User: The target is a LuxR family transcriptional regulator from Rhodobacterales, perhaps only one domain of it, and the binder is a nanobody. Both chains are numbered sequentially from their first residue.
Target sequence: MSKTPALDLLLHELSLATPGGYAVGLHIRYVSPLIMVNTYPEEWQEIYTAKVYGLRDPTLAWGLSHTGVRRWSEIGLPDPFGILKESAEYGMHYGMICSIGPLSSRTIAGATRPDREYTQEEMEHVHKIVQRMHDLSVPPTKLSNAQIEALRCIAEGDRHAAAAAKLGISESAFKARLTSARQKLMARTTAEAVQRAKEYGLI
Starting nanobody: EVQLVESGGGLVQPGGSLRLSCVGSGRIDSINSTGWYRQAPGQEPEFLARIWWFGYTHYADSVKGRFTISRDLAKSTVYLQMDYLKPEDTAVYYCNAKDSWGRDLAWGQGTQVTVSS

Here is the predicted structure of the unmutated complex.
Amino acid sequence: MSKTPALDLLLHELSLATPGGYAVGLHIRYVSPLIMVNTYPEEWQEIYTAKVYGLRDPTLAWGLSHTGVRRWSEIGLPDPFGILKESAEYGMHYGMICSIGPLSSRTIAGATRPDREYTQEEMEHVHKIVQRMHDLSVPPTKLSNAQIEALRCIAEGDRHAAAAAKLGISESAFKARLTSARQKLMARTTAEAVQRAKEYGLI
Amino acid sequence: EVQLVESGGGLVQPGGSLRLSCVGSGRIDSINSTGWYRQAPGQEPEFLARIWWFGYTHYADSVKGRFTISRDLAKSTVYLQMDYLKPEDTAVYYCNAKDSWGRDLAWGQGTQVTVSS
């Protein structure tokens, strides 16, 4: 069963709880999160990227060093680049950070609102939503032997017909194994599935 | 590298509809999301809609209910369906692809949409 409809519903719930927008990275590993969604004001997103604020953002520093929830006003880390002050020019006056999971697979979510601080109850609500997204999207620790065999054939450069012949199965059965592997790895292409399986040490 | 090509623009009467296409090529598996923007002469670019690889969509308030972003993964194409068009929608429309960290991978060349009375 596909996980994407459930994730879509959780992201919708998150949008209702975060009037100014949110940014969430699920299972941050190696060079990127498994899933990244950013709905902060677009002008702010452009500035943040252009000035490389991701390396300097005190809310991300907090999320990498702690777990739980915290208002931006309460993180207690210096902001020498004035990132939070600058974001307020784009309506991001108040916010919170949420951090879940081990550092090896950390989920971090930021949320903003223009009007007031988040209450503790509101932060716990955001935390529950993000926790559900984190749990739903847990990267696999193993694949079936059939999935591994299919991905290895592709990684070695085999075309589908040659791979199917090697494994003693029909081409349609081989394609079904690839589809199953892609779904397990939450990958949209076979090439992405192979790369992700290698990064996770599964092949 | 990623390349994007827009098509589907043209002249349309107020109240009419157009569907824009954004066809991706190259390293398209690096695309985390694809968005549509527009720019009228003398104006700053305006964000319209974005679709993530797993299907989640987000819209600017200005176009909710009139514009719909969608995709065809087999064709590596993202669409913008624009309904109930108004003269104010006249602009060059651009598609944009972003990676997993929100960095721009590519912009298309743009396609002109003109809504004339």
Where does the nanobody sit, and through which residues?

Advisor: It covers a patch where helices, strands and loops of the target meet. In CDR2, the binder's F54 and Y56 lie over target residues L7, L11 and V37, with I35 under F54 and Y22 beside Y56. W52 packs on V37 and bonds to the backbone of M36, as does N32 in CDR1. W53 lies near R188. The framework residues Y37 and F47 rest on the acidic E42, while in CDR3 W101 covers the loop V31, S32 and P33, and R103 reaches T49. Structures and binding changes alike are a computational model's predictions, not observations, so whether any of these designs really binds is unknown.

User: Start with R103 in CDR3, which packs on the target's T49. Would you expect R103F to loosen this binder's hold on the target?

Advisor: No, the model predicts that it tightens it, so F103 is carried forward into the running best. F103 still packs on T49. A likely reason is that the arginine's charge had no acidic partner here, and an aromatic ring suits plain packing better.

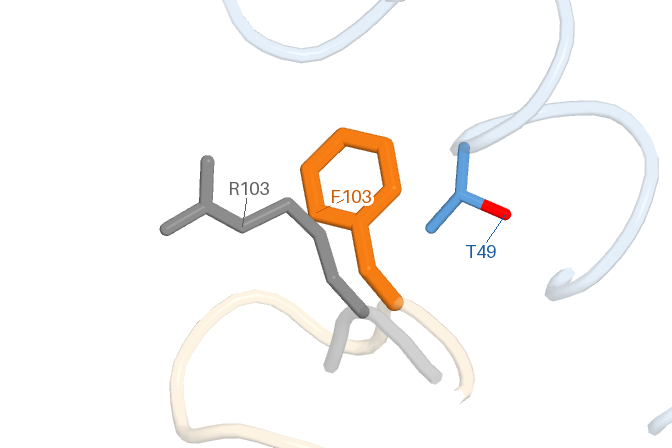
R103F in close-up, with the old side chain in gray, the new one in orange and the target's T49 in blue. In every panel, a dashed line is a polar contact in that particular model; some don't hold up in repeat predictions, and the text doesn't count them.

User: Next, a double mutant: W53F in CDR2 with W101S in CDR3. W53 packs on the target's I35 and R188, and W101 on V31, S32 and P33. Does the pair weaken or strengthen binding to the target?

Advisor: It weakens it, by a large predicted margin, and the running best keeps both tryptophans. F53 still packs on R188 but no longer on I35, while S101 leaves the loop and only grazes T49. Lost aromatic surface probably matters, though the pair can't show which mutation costs more.

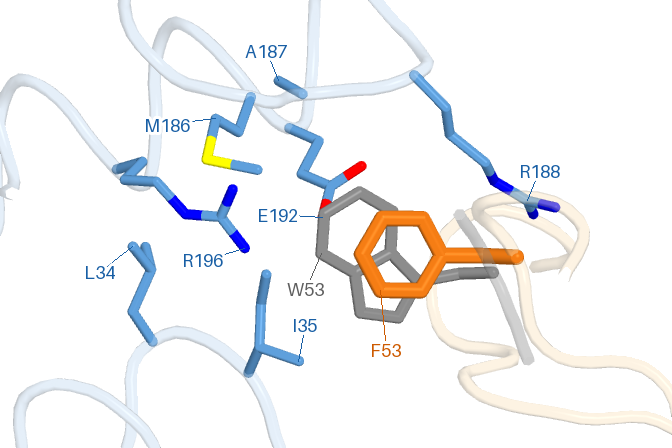
W53F in close-up, with I35, M186 and R188 among the target residues drawn.

User: R50, also in CDR2, forms a salt bridge with the target's E42. State whether R50V is favourable or unfavourable for binding.

Advisor: Unfavourable, and strongly so in the model's ranking, so R50 stays. V50 has no steady contact with the target, and Y56 loses both its hydrogen bond to Y22 and its packing there. Valine carries no charge to pair with E42, which probably explains much of the loss.

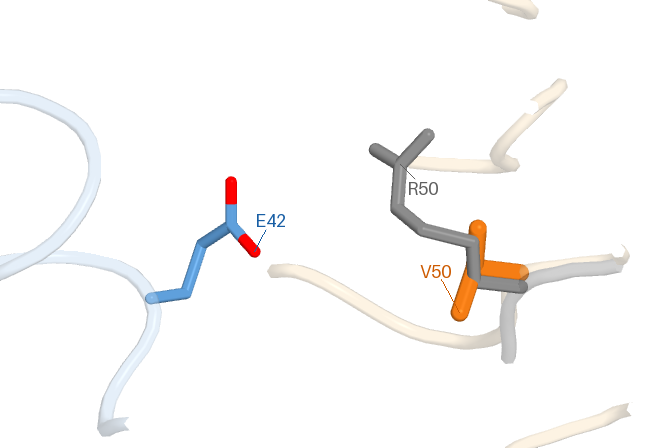
R50V in close-up, beside the target's E42.

User: Now I31W in CDR1 with Y56L in CDR2. I31's backbone hydrogen-bonds to the target's R188. Y56 packs on D8, L11, Y22 and V37, and hydrogen-bonds to Y22. Would you expect the two together to loosen the hold on the target?

Advisor: Yes, the predicted hold loosens greatly, and neither mutation is kept. W31 makes only slight contact with R188, and L56 packs on L11 alone. N32 also loses its bond to the backbone of M36. D29 gains a salt bridge with the target's R182, but that doesn't make up the difference. Leucine has no hydroxyl to bond with Y22, a plausible part of the cost, but the two mutations aren't separated.

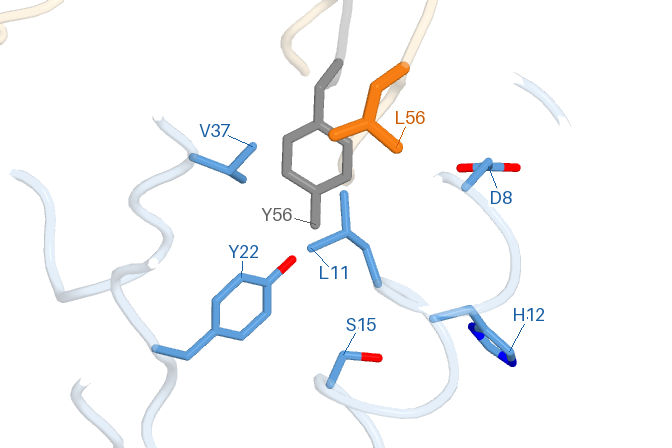
Y56L in close-up, with D8, L11, Y22 and V37 among the target residues drawn.

User: Back to W53, on I35 and R188, this time changed alone. Does W53E weaken or strengthen binding to the target?

Advisor: It weakens it, again by a large predicted margin, so W53 remains. The model finds no placement for E53 that it trusts. A negative charge near R188 might sound attractive, but glutamate lacks tryptophan's broad aromatic surface, and that is the likelier reason for the loss.

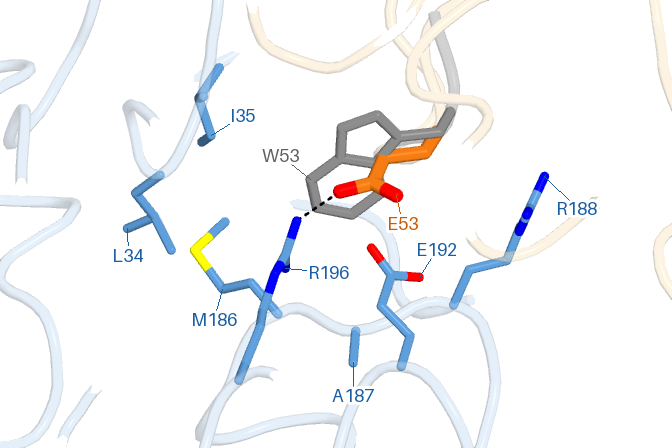
W53E in close-up, with I35, M186 and R188 among the target residues drawn.

User: What about W53Y together with F54W? W53 has the contacts we just covered, and its neighbour F54 packs on the target's T4, L7, L11, I35 and V37. Is this pair favourable or unfavourable for binding?

Advisor: Unfavourable, with a much poorer predicted rank, so the running best is unchanged. Neither new side chain gets a reliable position. Both replacements are aromatic, so aromaticity alone doesn't seem to be enough; size may matter too, though the pair leaves open which swap does the harm.

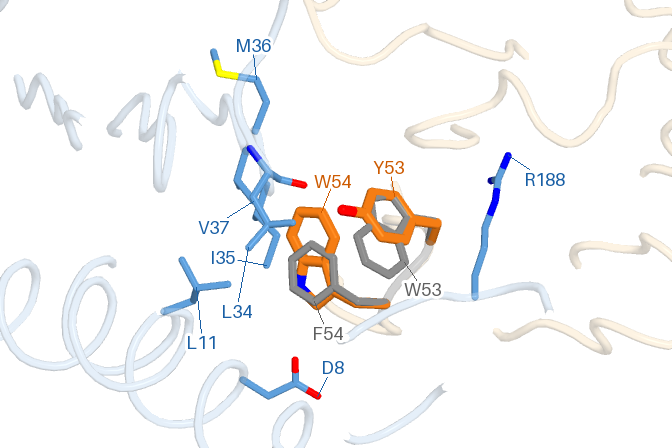
F54W and W53Y laid onto the earlier design's pose, with L7, L11, I35, V37 and R188 among the target residues drawn.

User: Take D29Y in CDR1 with R50N in CDR2. D29 only brushes the target's R188, while R50 holds its salt bridge with E42. Would you expect this mutant to loosen the hold on the target?

Advisor: Yes, the model expects a far looser hold, and both original residues stay. It can't place Y29 or N50 with confidence. Asparagine is neutral and can't replace the salt bridge to E42, which is a reasonable suspicion, but D29Y may contribute as well.

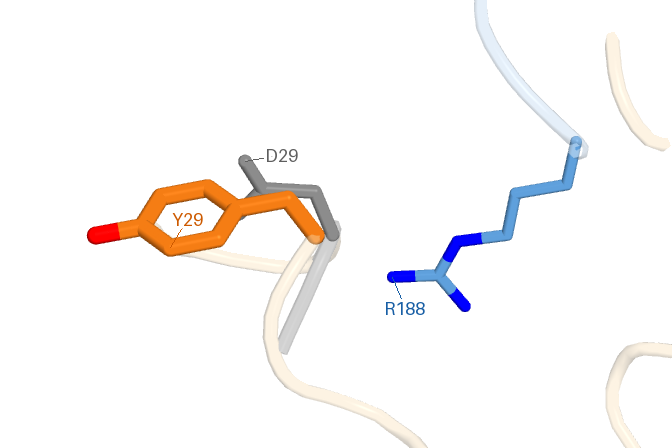
D29Y laid onto the earlier design's pose, near the target's R188.

User: S100 in CDR3 makes light contact with the target's S32 and M36. Does S100G weaken or strengthen binding?

Advisor: It weakens it in the prediction, plainly but less drastically than the last few mutants, so S100 is kept. G100 makes similarly light contact, now with P33 and M36. The contacts explain little here; glycine's extra flexibility in the loop is one possible cause.

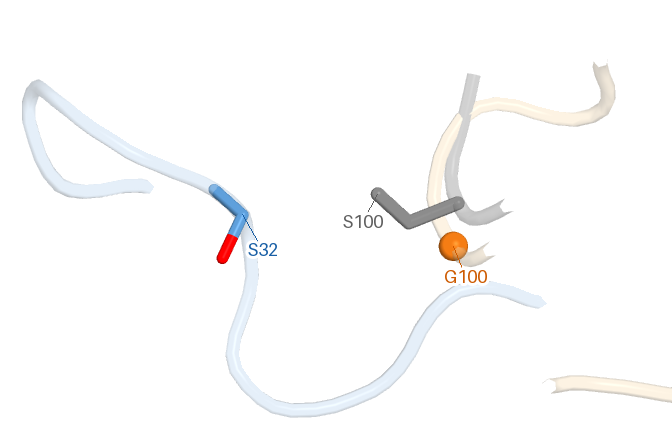
S100G in close-up, beside the target's S32.

User: Next come W52Y and F54N, both in CDR2. W52 packs on the target's V37 and hydrogen-bonds to the backbone of M36; F54 covers T4, L7, L11, I35 and V37. Favourable or unfavourable?

Advisor: Unfavourable, with a large predicted drop, and the running best stands. Neither Y52 nor N54 has a dependable modelled position. Polar asparagine is a poor match for the greasy surface under F54, which may account for much of this, but W52Y isn't tested apart from it.

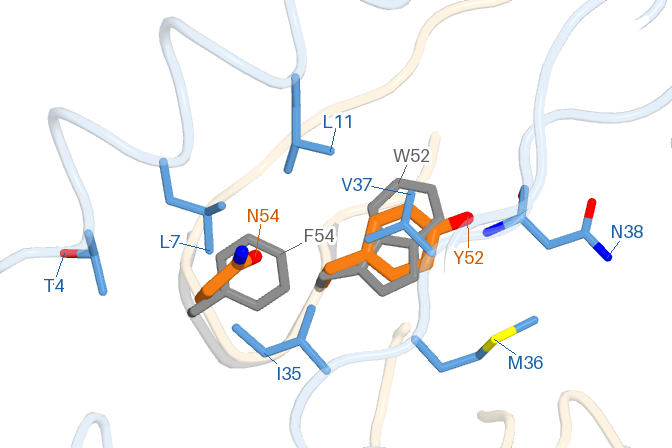
F54N and W52Y laid onto the earlier design's pose, with L7, L11, I35, M36 and V37 among the target residues drawn.

User: In CDR3, try W101F with D104P. W101 packs on the target's V31, S32 and P33, while D104 has no steady contact. Would you expect this pair to loosen the hold?

Advisor: No, it is predicted to tighten it, and both mutations join F103 in the running best. F101 packs on S32 alone, and P104 still has no steady contact. The contacts therefore shrink while the ranking improves, so they don't explain the gain. Proline may stiffen the loop, but nothing here divides the credit.

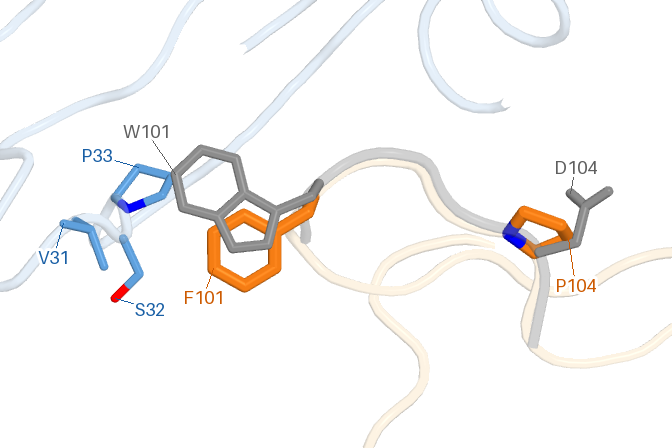
W101F and D104P in close-up, with the target's V31, S32 and P33.

User: R50D and F54L go together next. R50 pairs with the target's E42, and F54 fills the patch of T4, L7, L11, I35 and V37. Does the mutant weaken or strengthen binding?

Advisor: It weakens it severely, by the model's estimate, so R50 and F54 stay. Neither D50 nor L54 settles into a trusted position. Aspartate would put a negative charge where arginine met the negative E42, a likely source of repulsion, though F54L could share the blame.

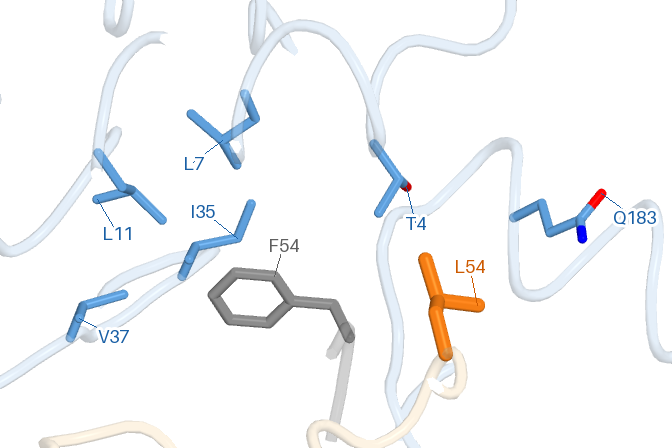
F54L in close-up, with L7, L11, I35 and V37 among the target residues drawn.

User: D29 in CDR1 lightly touches the target's R188 and T189. Is D29N, on its own, favourable or unfavourable for binding?

Advisor: Neither; it looks neutral in the prediction, and D29 stays by default. N29 touches the same two residues just as lightly, plus A191. The aspartate's charge seems to add little at such a loose contact.

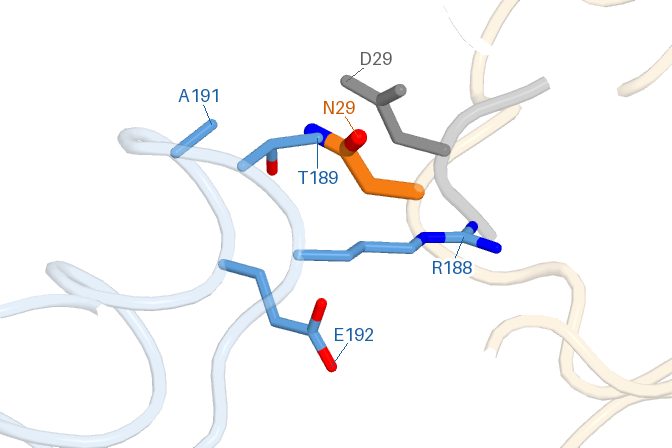
D29N in close-up, with the target's R188, T189, A191 and E192.

User: W53 once more, still packed on I35 and R188. Would you expect W53Q to loosen this binder's hold on the target?

Advisor: Yes, the predicted loosening is large, and W53 stays. Q53 only skims R188 and E192, and the backbone hydrogen bond from I31 to R188 disappears too. Glutamine is uncharged but polar and not aromatic, so the loss again looks like one of aromatic packing.

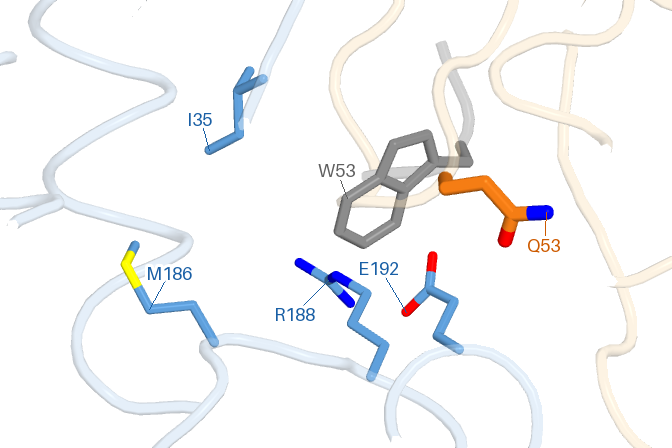
W53Q in close-up, with the target's I35, M186, R188 and E192.

User: Then Y56S in CDR2 with F103V in CDR3. Y56 packs on D8, L11, Y22 and V37 and bonds to Y22; F103 packs on T49. Does this weaken or strengthen binding to the target?

Advisor: It weakens it, a plain predicted loss rather than a drastic one, and neither mutation is adopted. S56 gains a hydrogen bond to D8 but gives up the packing, while V103 still rests on T49. Nearby, W53 loses I35 and F54 loses T4. Serine is too small to cover what tyrosine covered, a probable factor, but F103V is not ruled out.

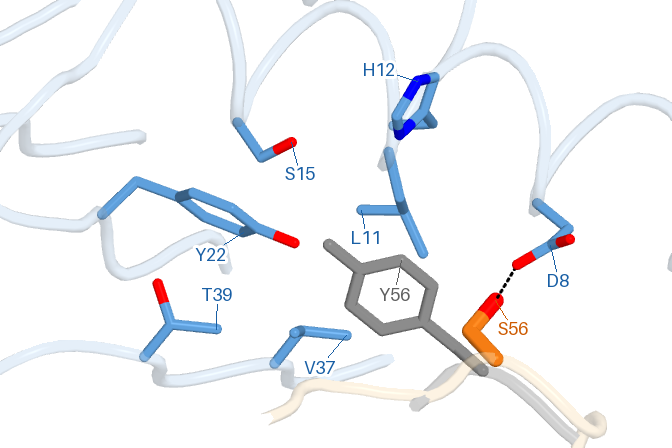
Y56S in close-up, with D8, L11, Y22 and V37 among the target residues drawn.

User: D29P is another change at that lightly touching CDR1 position, near R188 and T189. Favourable or unfavourable?

Advisor: Neither; the predicted binding is about level, so the running best keeps D29. P29 packs on T189, and its backbone hydrogen-bonds to R188. Those added contacts bring no visible gain, and the model gives no clear reason why.

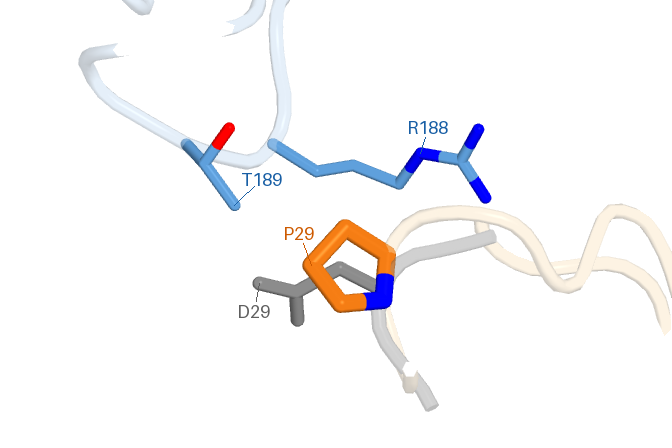
D29P in close-up, beside the target's R188 and T189.

User: W52 packs on V37 and hydrogen-bonds to the backbone of M36. Would you expect W52F to loosen the hold on the target?

Advisor: No, the hold is predicted to be essentially unchanged, and W52 is retained. F52 keeps the packing on V37 but loses the bond to M36, and Y56 no longer packs on Y22. Retained aromatic packing may be what offsets those losses.

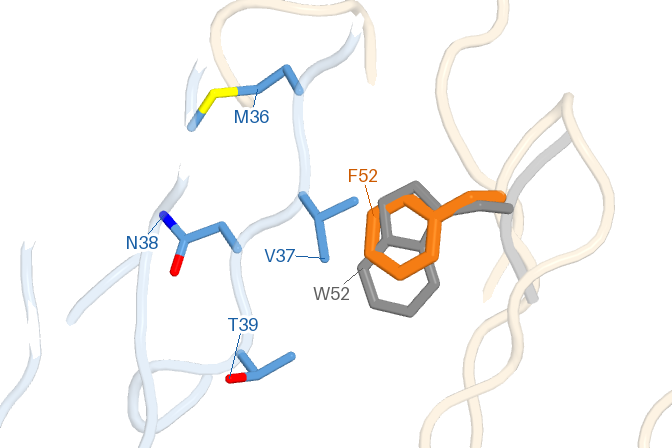
W52F in close-up, with M36 and V37 among the target residues drawn.

User: Last, F103Y. F103 packs on T49. Does the added hydroxyl weaken or strengthen binding?

Advisor: Neither; it's steady in the prediction, and F103 remains. Y103 packs on T49 as before. The hydroxyl picks up no new contact, which fits the level result.

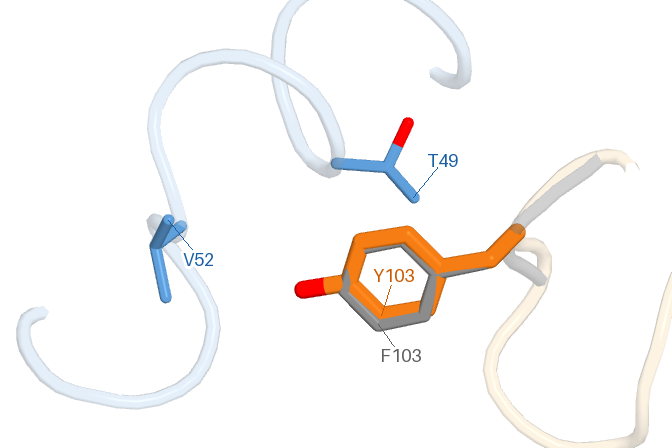
F103Y in close-up, with the target's T49 and V52.

User: So which design ends up as the overall best?

Advisor: The one carrying R103F, W101F and D104P, which is predicted to bind far better than the start. In its modelled interface, K98 in CDR3 also forms a salt bridge with E42 and a hydrogen bond to Q45.
Final nanobody: EVQLVESGGGLVQPGGSLRLSCVGSGRIDSINSTGWYRQAPGQEPEFLARIWWFGYTHYADSVKGRFTISRDLAKSTVYLQMDYLKPEDTAVYYCNAKDSFGFPLAWGQGTQVTVSS

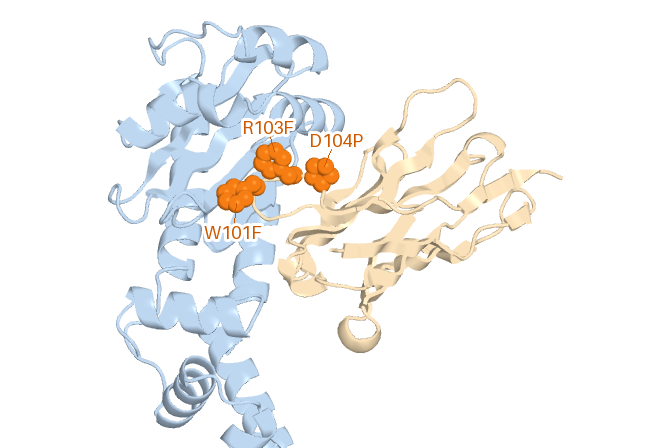
The whole final complex, with the target in pale blue, the binder in pale orange and the side chains that differ from the start as orange spheres.

User: What does this target want from a binder?

Advisor: The predictions favor a large aromatic anchor in CDR2. W53 is the clearest case: E and Q each fail badly alone, and F and Y fail in pairs. F54 fits the greasy patch of L7, L11, I35 and V37, and W, N and L all do badly there, though always alongside another mutation. Y56 looks worth keeping for its packing and its bond to Y22, with the same caveat. Position 52 is more forgiving, since F matches W.

Opposite E42, the predictions favor a positive charge at position 50. Losing it in R50V alone is very costly, and the neutral or acidic replacements fare no better in their pairs. At 103, over T49, an aromatic side chain is preferred to arginine, with F and Y level. At 101, phenylalanine works in company with P104, but their shares are unknown. S100 is better not swapped for glycine. Position 29 tolerates N and P, so it offers little to gain.

Above all, avoid putting small, polar or acidic side chains where the CDR2 aromatics pack, and avoid removing the charge that faces E42.